# Nanobody design against a bacterial polymerase nucleotidyl transferase domain-containing protein

Target sequence: MHIYAFGSICRGDIDIGSDVDMLIIAKGQLDNINPSDYSIYSYDRIKELWEQGNPFAWHLHLESKLVFSQDSSNFLSELGCPSAYSDGESDCVKFYEIFKSACFSINESALSREFDLSTVFLAMRNFASCYSLAYLQRPDFSRRSSINLGALSVPIDREVFDVLESARILCTRGVGSSLTEPQVFAAIESLSQIEYWMQSLIRRVDKV

Starting nanobody, numbered sequentially rather than by an antibody scheme: EVQLVESGGGLVQAGGSLRLSCVASGITISGRWLAWYRQPPGNERDWVATIFRSATSYADSVKGRFTVSRDNAKNTLYLQMNSLEPEDTATYYCWDFDDDIWGQGTLVTVSS

Predicted complex (target, then binder):
């Protein structure tokens, strides 16, 4: 069994909204471990992610630290560099489709708006992370990836970004207060700007 | 032909202020995705600020000191730079996202 910490702790980017991201790599059933507290993978699945050049493999390769090793080996270090990431365009389109689905849900019902805005944030974050890994010199796997692309960052007010981030933290970790009606309205008004951003970056990839 | 022309650079003492201008021709800047970059001597270009419609964003190093704005009547993008530091010394460029056009740059030198 191997255990790794990854993400914000390994970057030194710890804030009130941060959680400890922990990976377990194991061969069999895990006794005395709450599976909701960990990302749990088999060794074969991790090798498969490495061979695919998957963004999660790249995240682990660049931003992980060994916490525990049953045999004193460092399994991820021994795998070396993941294969090249080649799915950038299809993954960006996938997160664009997730974004559109959340926008559709927002238009259909007010009952799930915090969850739908949390999904908007997920799509923005993962879109930006995939884009940075595929097309920029420095991948960004942080929660703030969508505002860390310089001039290619999502062109929304910081207050709107903070609302979307808060919705995500609330829905995934139960931390923070429910969104106010003005906050929800401001985020909804910015959805067209987020759509334009994703569409524009996808079109930019299609150019030489 | 789309052109961007920066002006307003010069020598200023630390703690001083400057306003840079970027005059556009061949496009209307209203609502466009525009940015300021800077290139410190011997370094790569760094992003400074972006404006799109009413939304603005800033690099952490300039936040609270610099303001990006536009005047649609003059077809001009501005960068107001306050509380200047020697580390702000660079050639400043405006950039248009849609046409991928850069200006020629304007040099800002901040002396201690």
């Amino acid at each position: 069994m191997h255990i790794y910490a990854f993400g914000s702790i390994c970057r030194g980017d710890i804030d009130i909204g941060s959680d400890v991201d922990m990976l377990i790599i194991a061969k069999g059933q895990l006794d005395n471990i709450n599976p909701s507290d960990y990302s749990i993978y088999s060794y074969d699945r991790i090798k498969e992610l490495w061979e695919q050049g998957n963004p999660f493999a790249w995240h682990l390769h660049l931003e992980s630290k060994l916490v525990f090793s049953q045999d004193s080996s460092n399994f991820l270090s021994e795998l070396g560099c993941p294969s090249a990431y080649s799915d950038g365009e299809s993954d960006c389109v996938k997160f664009y489709e997730i974004f559109k689905s959340a926008c559709f849900s927002i238009n259909e019902s007010a009952l799930s708006r915090e969850f739908d805005l949390s999904t908007v944030f997920l799509a923005m974050r993962n879109f930006a992370s995939c884009y940075s890994l595929a097309y920029l010199q420095r991948p960004d796997f942080s929660r703030r990836s969508s505002i860390n692309l310089g001039a290619l960052s999502v062109p929304i007010d910081r207050e709107v970004f903070d609302v979307l981030e808060s919705a995500r933290i609330l829905c995934t970790r139960g931390v923070g207060s429910s969104l106010t009606e003005p906050q929800v309205f401001a985020a909804i008004e910015s959805l067209s700007q987020i759509e334009y951003w994703m569409q524009s970056l996808i079109r930019r990839v299609d150019k030489v | 032909e789309v052109q961007l022309v920066e002006s307003g650079g010069g020598l200023v003492q630390a703690g001083g202020s400057l306003r840079l201008s970027c005059v556009a021709s061949g496009i209307t800047i209203s609502g466009r995705w525009l940015a300021w970059y800077r290139q410190p001597p011997g370094n790569e270009r760094d992003w400074v600020a972006t404006i799109f419609r009413s939304a603005t964003s800033y690099a952490d190093s300039v936040k609270g000191r610099f303001t990006v704005s536009r005047d649609n009547a003059k077809n001009t993008l501005y960068l107001q730079m306050n509380s200047l530091e020697p580390e702000d010394t660079a050639t400043y460029y405006c950039w248009d996202f849609d046409d991928d056009i850069w200006g020629q740059g304007t040099l800002v030198t901040v002396s201690s």

All structures and outcomes here were predicted by computation, and none was measured in an assay.

## 1. W33Y

The predicted verdict on W33Y was a greatly impaired binder. In the parent, W33 in CDR1 hydrogen-bonded to the backbone of target A151 and packed against L152, P155, Y196 and W197. The mutant could not be placed reliably on the target. Tyrosine probably could not reproduce the indole's combination of a broad face and a well-placed hydrogen-bond donor.

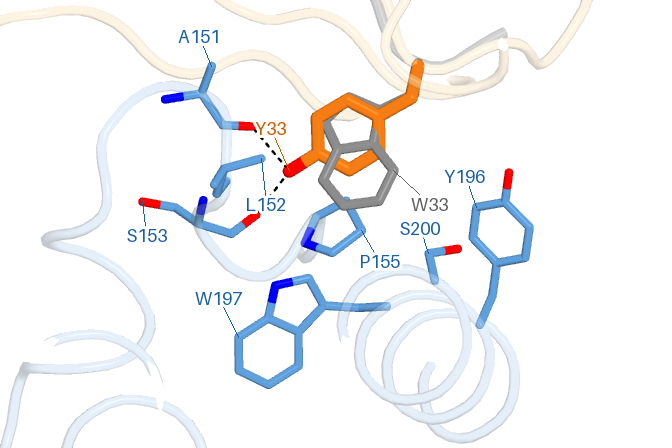
W33Y near target A151, L152, P155, Y196 and W197, with the old side chain gray, the new one orange and target residues blue. Throughout, dashed lines are the polar contacts of just the one model drawn; the text follows the consensus of the predictions, so the two can differ.

## 2. D100S

Binding-wise, the D100S mutant was predicted to be impaired. D100 in CDR3 only grazed target R204, yet serine left the complex without a dependable pose. The shorter side chain may have lacked reach, but so light a contact explained little.

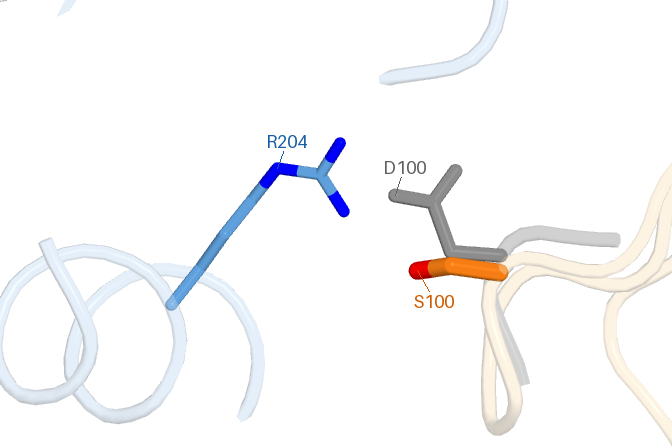
D100S beside target R204.

## 3. S57N

Predicted binding was enhanced by S57N. S57 in CDR2 had no stable contact, whereas asparagine brushed target I147 and S153. A longer polar side chain plausibly reached the target more easily, although the new contacts were faint. This mutant became the parent.

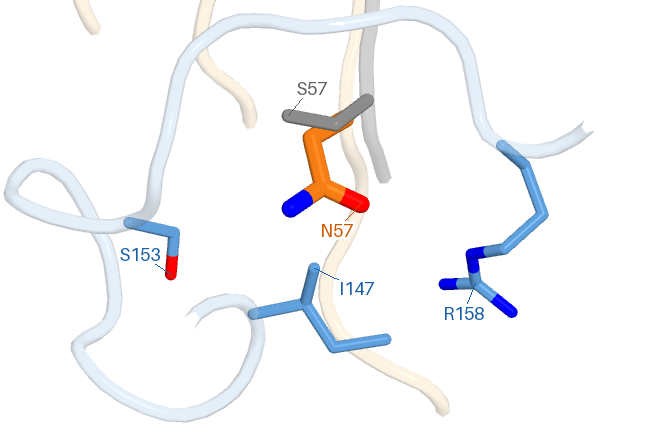
S57N with target I147, S153 and R158.

## 4. F52I

With F52I, the binder was expected to bind much more tightly. F52 in CDR2 lay against target P155, Q193 and Y196, and isoleucine kept P155 and Y196. Nearby, binder R53 gained a hydrogen bond to Q193, and W33 exchanged its Y196 contact for S200 and L201. Binder A55 lost its packing on I156, and D98 its hydrogen bond to Y196.

The compact, β-branched side chain seemed to let the binder settle differently against the target's helices. F52I was carried forward along with S57N.

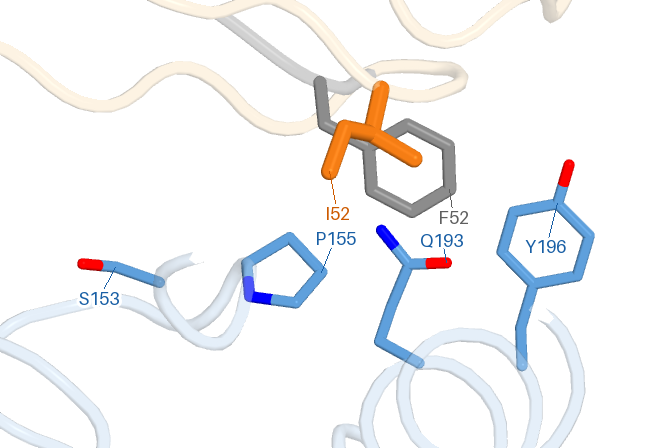
F52I with target S153, P155, Q193 and Y196.

## 5. F97L

F97L was predicted to give a far poorer binder. F97 in CDR3 covered target L152, S200, L201 and R204, and its backbone hydrogen-bonded to R204. Leucine retained only the packing on L152 and R204, suggesting that it was too small to span this patch.

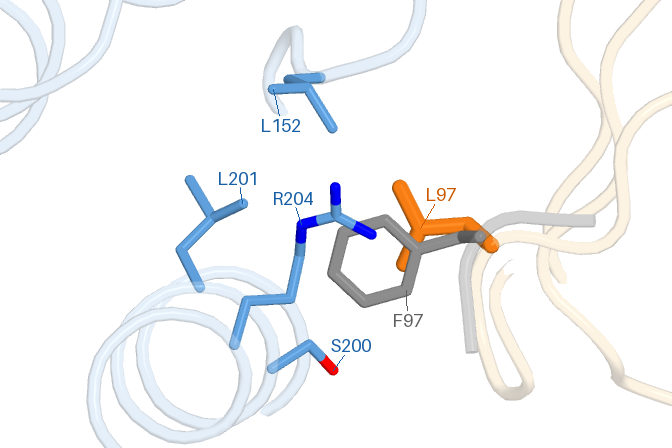
F97L with target L152, S200, L201 and R204.

## 6. W33I

In terms of predicted binding, W33I was severely impaired. Isoleucine still touched target L152 and S200, but lost W197, L201 and the hydrogen bond to the A151 backbone. Binder R53 also lost its bond to Q193, F97 its contact with S200, and D100 the salt bridge it had by then formed with R204.

New hydrogen bonds from the binder's G31 backbone to Y196 and from T50 to the A151 backbone did not compensate, and binder R32 came close to the like-charged K207. Hydrophobicity alone evidently could not replace the indole.

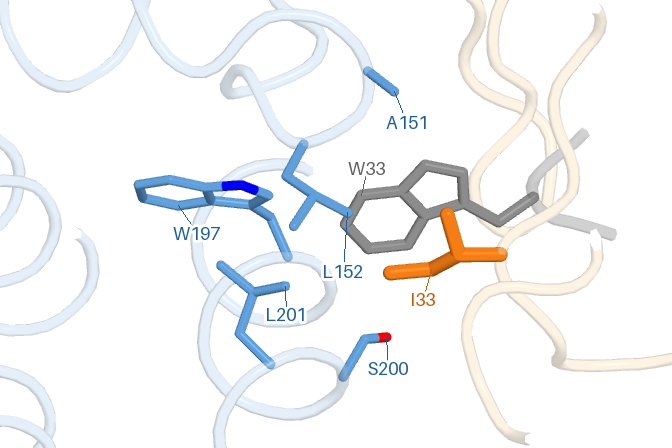
W33I with target A151, L152, W197, S200 and L201.

## 7. D98L

Modelled binding was diminished by D98L. D98 in CDR3 made only glancing contact with target K207, while the leucine mutant formed a hydrogen bond to it through the backbone. Replacing an acid with a hydrophobic group beside a lysine may have cost more than that bond returned.

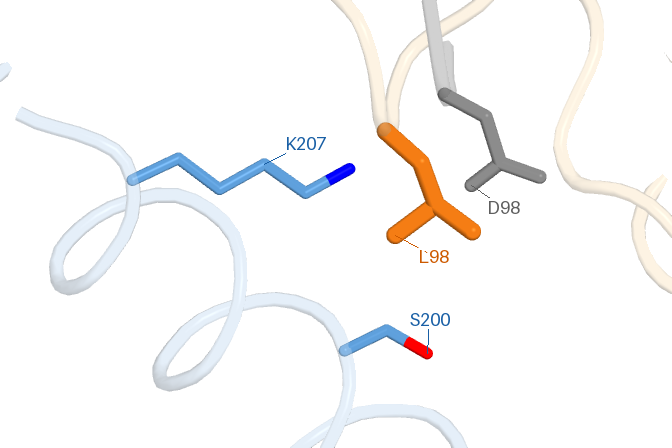
D98L near target S200 and K207.

## 8. W95Q

With W95Q, the binder was expected to bind less tightly. W95 in CDR3 rested against target A151, L152 and R204, but glutamine merely skimmed R204. Binder W33 and Y37 also lost their hold on A151. A hydrogen bond from D98 to Y196 and a salt bridge from D99 to K207 did not make up the difference. The large ring probably helped seat the target loop carrying A151.

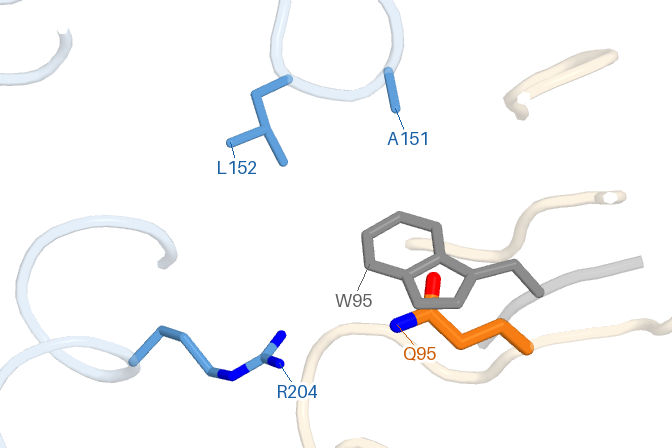
W95Q with target A151, L152 and R204.

## 9. D100Y

The computed verdict on D100Y was a much weaker binder. The parent's D100 formed a salt bridge with target R204, and no trustworthy arrangement emerged with tyrosine. The bulky ring may have fitted poorly in a site suited to a compact polar group.

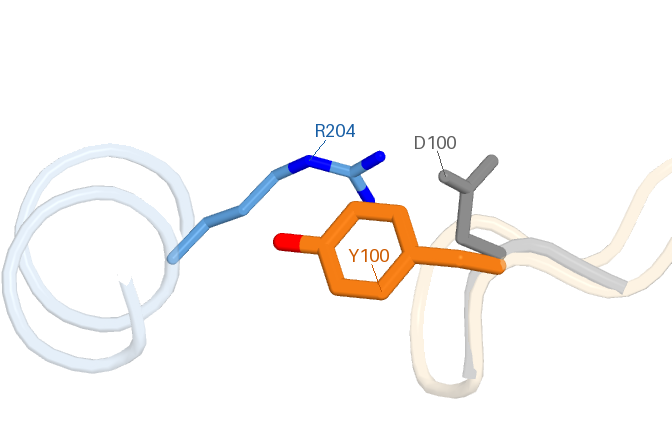
D100Y beside target R204, with the mutant overlaid on the parent's pose.

## 10. D100N

Predicted binding was essentially unchanged in the D100N mutant. The salt bridge to target R204 became a light touch, and binder W95 lost its contact with L152. Since asparagine was tolerated where serine and tyrosine were not, aspartate's size and polar shape appeared to matter more than its charge. The parent kept D100.

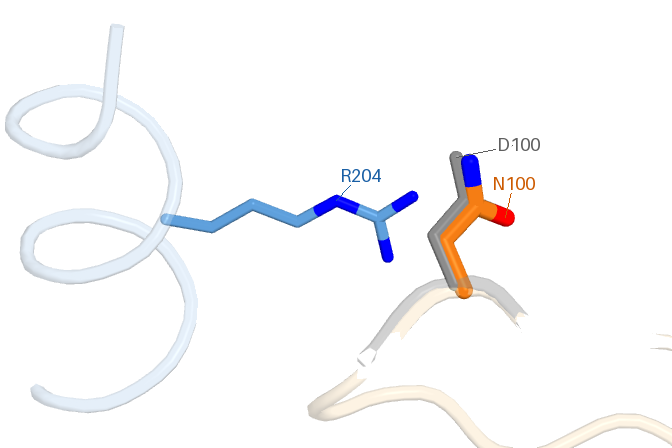
D100N beside target R204.

## 11. I52L

I52L sharply diminished predicted binding. Leucine packed against target P155 and Y196 just as isoleucine had, and binder R53 added packing on Q193. The contacts therefore did not explain the drop. With isoleucine ahead of both phenylalanine and leucine, its β-branched shape may have been what counted.

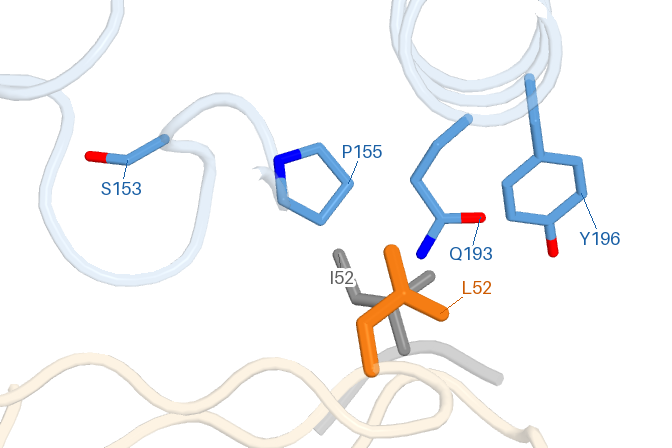
I52L with target S153, P155, Q193 and Y196.

## 12. A35W

With A35W, the binder was expected to bind far less tightly. A35 in CDR1 sat just within reach of target A151, and the mutant had no convincing bound pose. Tryptophan likely crowded the space that the target loop occupied.

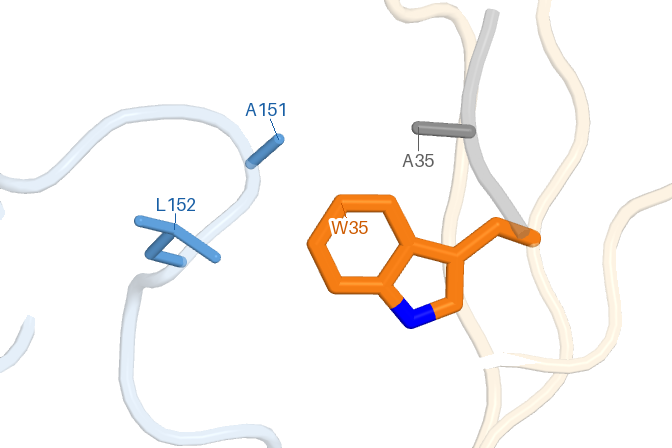
A35W near target A151 and L152.

## 13. F97Y

F97Y was predicted to be a greatly impaired binder. Tyrosine preserved the packing on target L152, S200, L201 and R204 and the backbone bond to R204, and added a hydrogen bond to the S200 backbone. The backbone of binder I52 gained a bond to Q193, while W95 lost L152.

These changes did not account for so large a decline. One possibility was that the hydroxyl fitted poorly in a partly hydrophobic site, despite finding a partner.

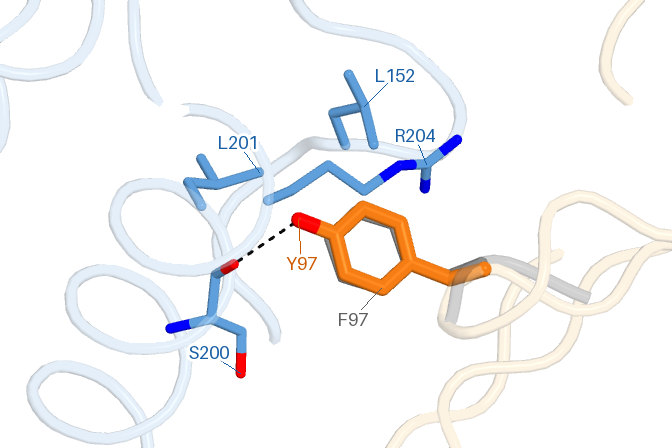
F97Y with target L152, S200, L201 and R204.

## 14. N57D

Binding-wise, N57D was predicted to be about the same. In the current parent, N57 hydrogen-bonded to the backbone of target V154. Aspartate lost that bond and only brushed S153, while binder W33 gained packing on A151. The bond thus seemed dispensable, or its loss was offset. The parent kept N57.

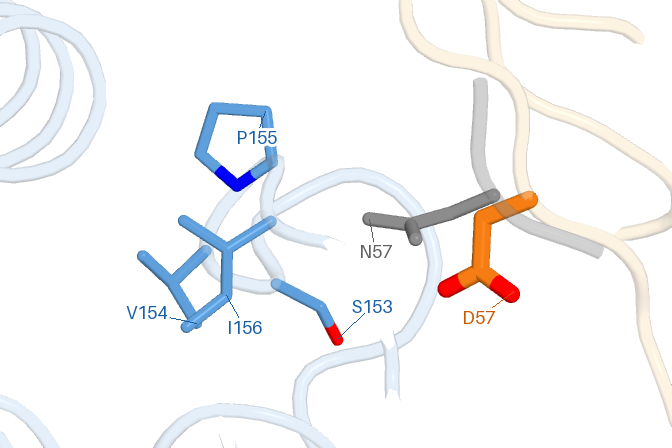
N57D with target S153, V154, P155 and I156.

## 15. A35Y

Computed binding was greatly diminished by A35Y. Alanine lightly touched target A151, whereas the tyrosine mutant could not be docked with any certainty. As with tryptophan, there was probably too little room for an aromatic ring.

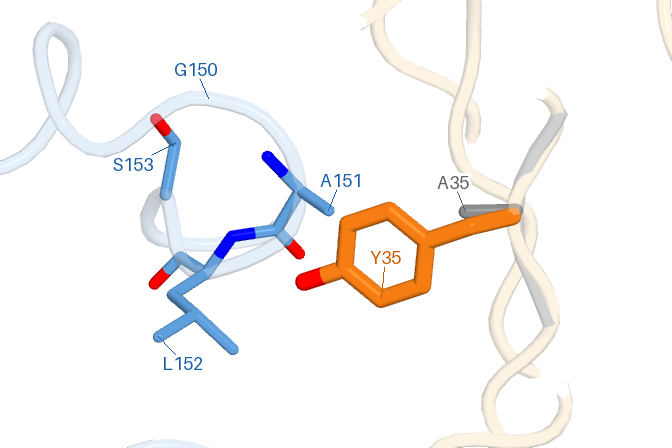
A35Y near target G150, A151, L152 and S153, with the mutant overlaid on the parent's pose.

## Final design

The best design was F52I/S57N, predicted to bind far better than the starting nanobody, with moderate confidence in its modelled interface.

Final sequence: EVQLVESGGGLVQAGGSLRLSCVASGITISGRWLAWYRQPPGNERDWVATIIRSATNYADSVKGRFTVSRDNAKNTLYLQMNSLEPEDTATYYCWDFDDDIWGQGTLVTVSS

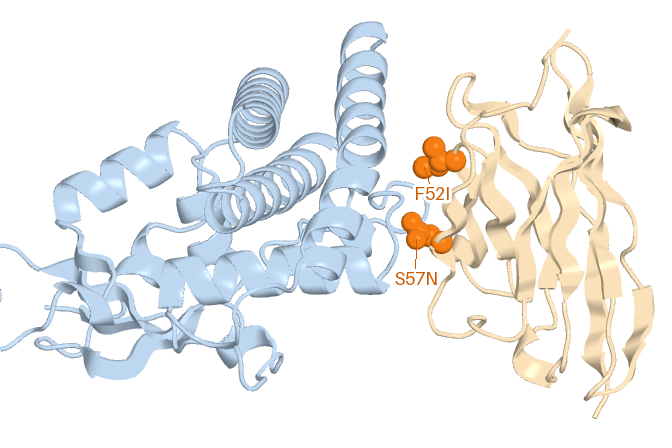
The final complex, with the target pale blue, the binder pale orange and the mutated side chains as orange spheres.

## What the target wanted from a binder

The predictions favored an aromatic core against the target's G150–P155 loop and the neighboring helical residues from Q193 to R204. Binder W33 bridged the two while hydrogen-bonding to the A151 backbone, W95 spanned A151, L152 and R204, and F97 covered L152, S200, L201 and R204. Every replacement tried at these positions lowered predicted binding. Framework Y37 and W47 also packed against A151 but were never varied.

In CDR2, the predictions favored isoleucine at 52, against target P155 and Y196, with the adjacent R53 hydrogen-bonding to Q193. Asparagine or aspartate served about equally at binder position 57 and at position 100, which faced R204. At 98, near K207, aspartate was preferred to leucine.

The predictions argued against aromatic bulk at binder positions 35 and 100, serine at 100, and even conservative-looking swaps such as W33Y, I52L and F97Y. An extra hydrogen bond was no guarantee of improvement, and close fit appeared to matter more.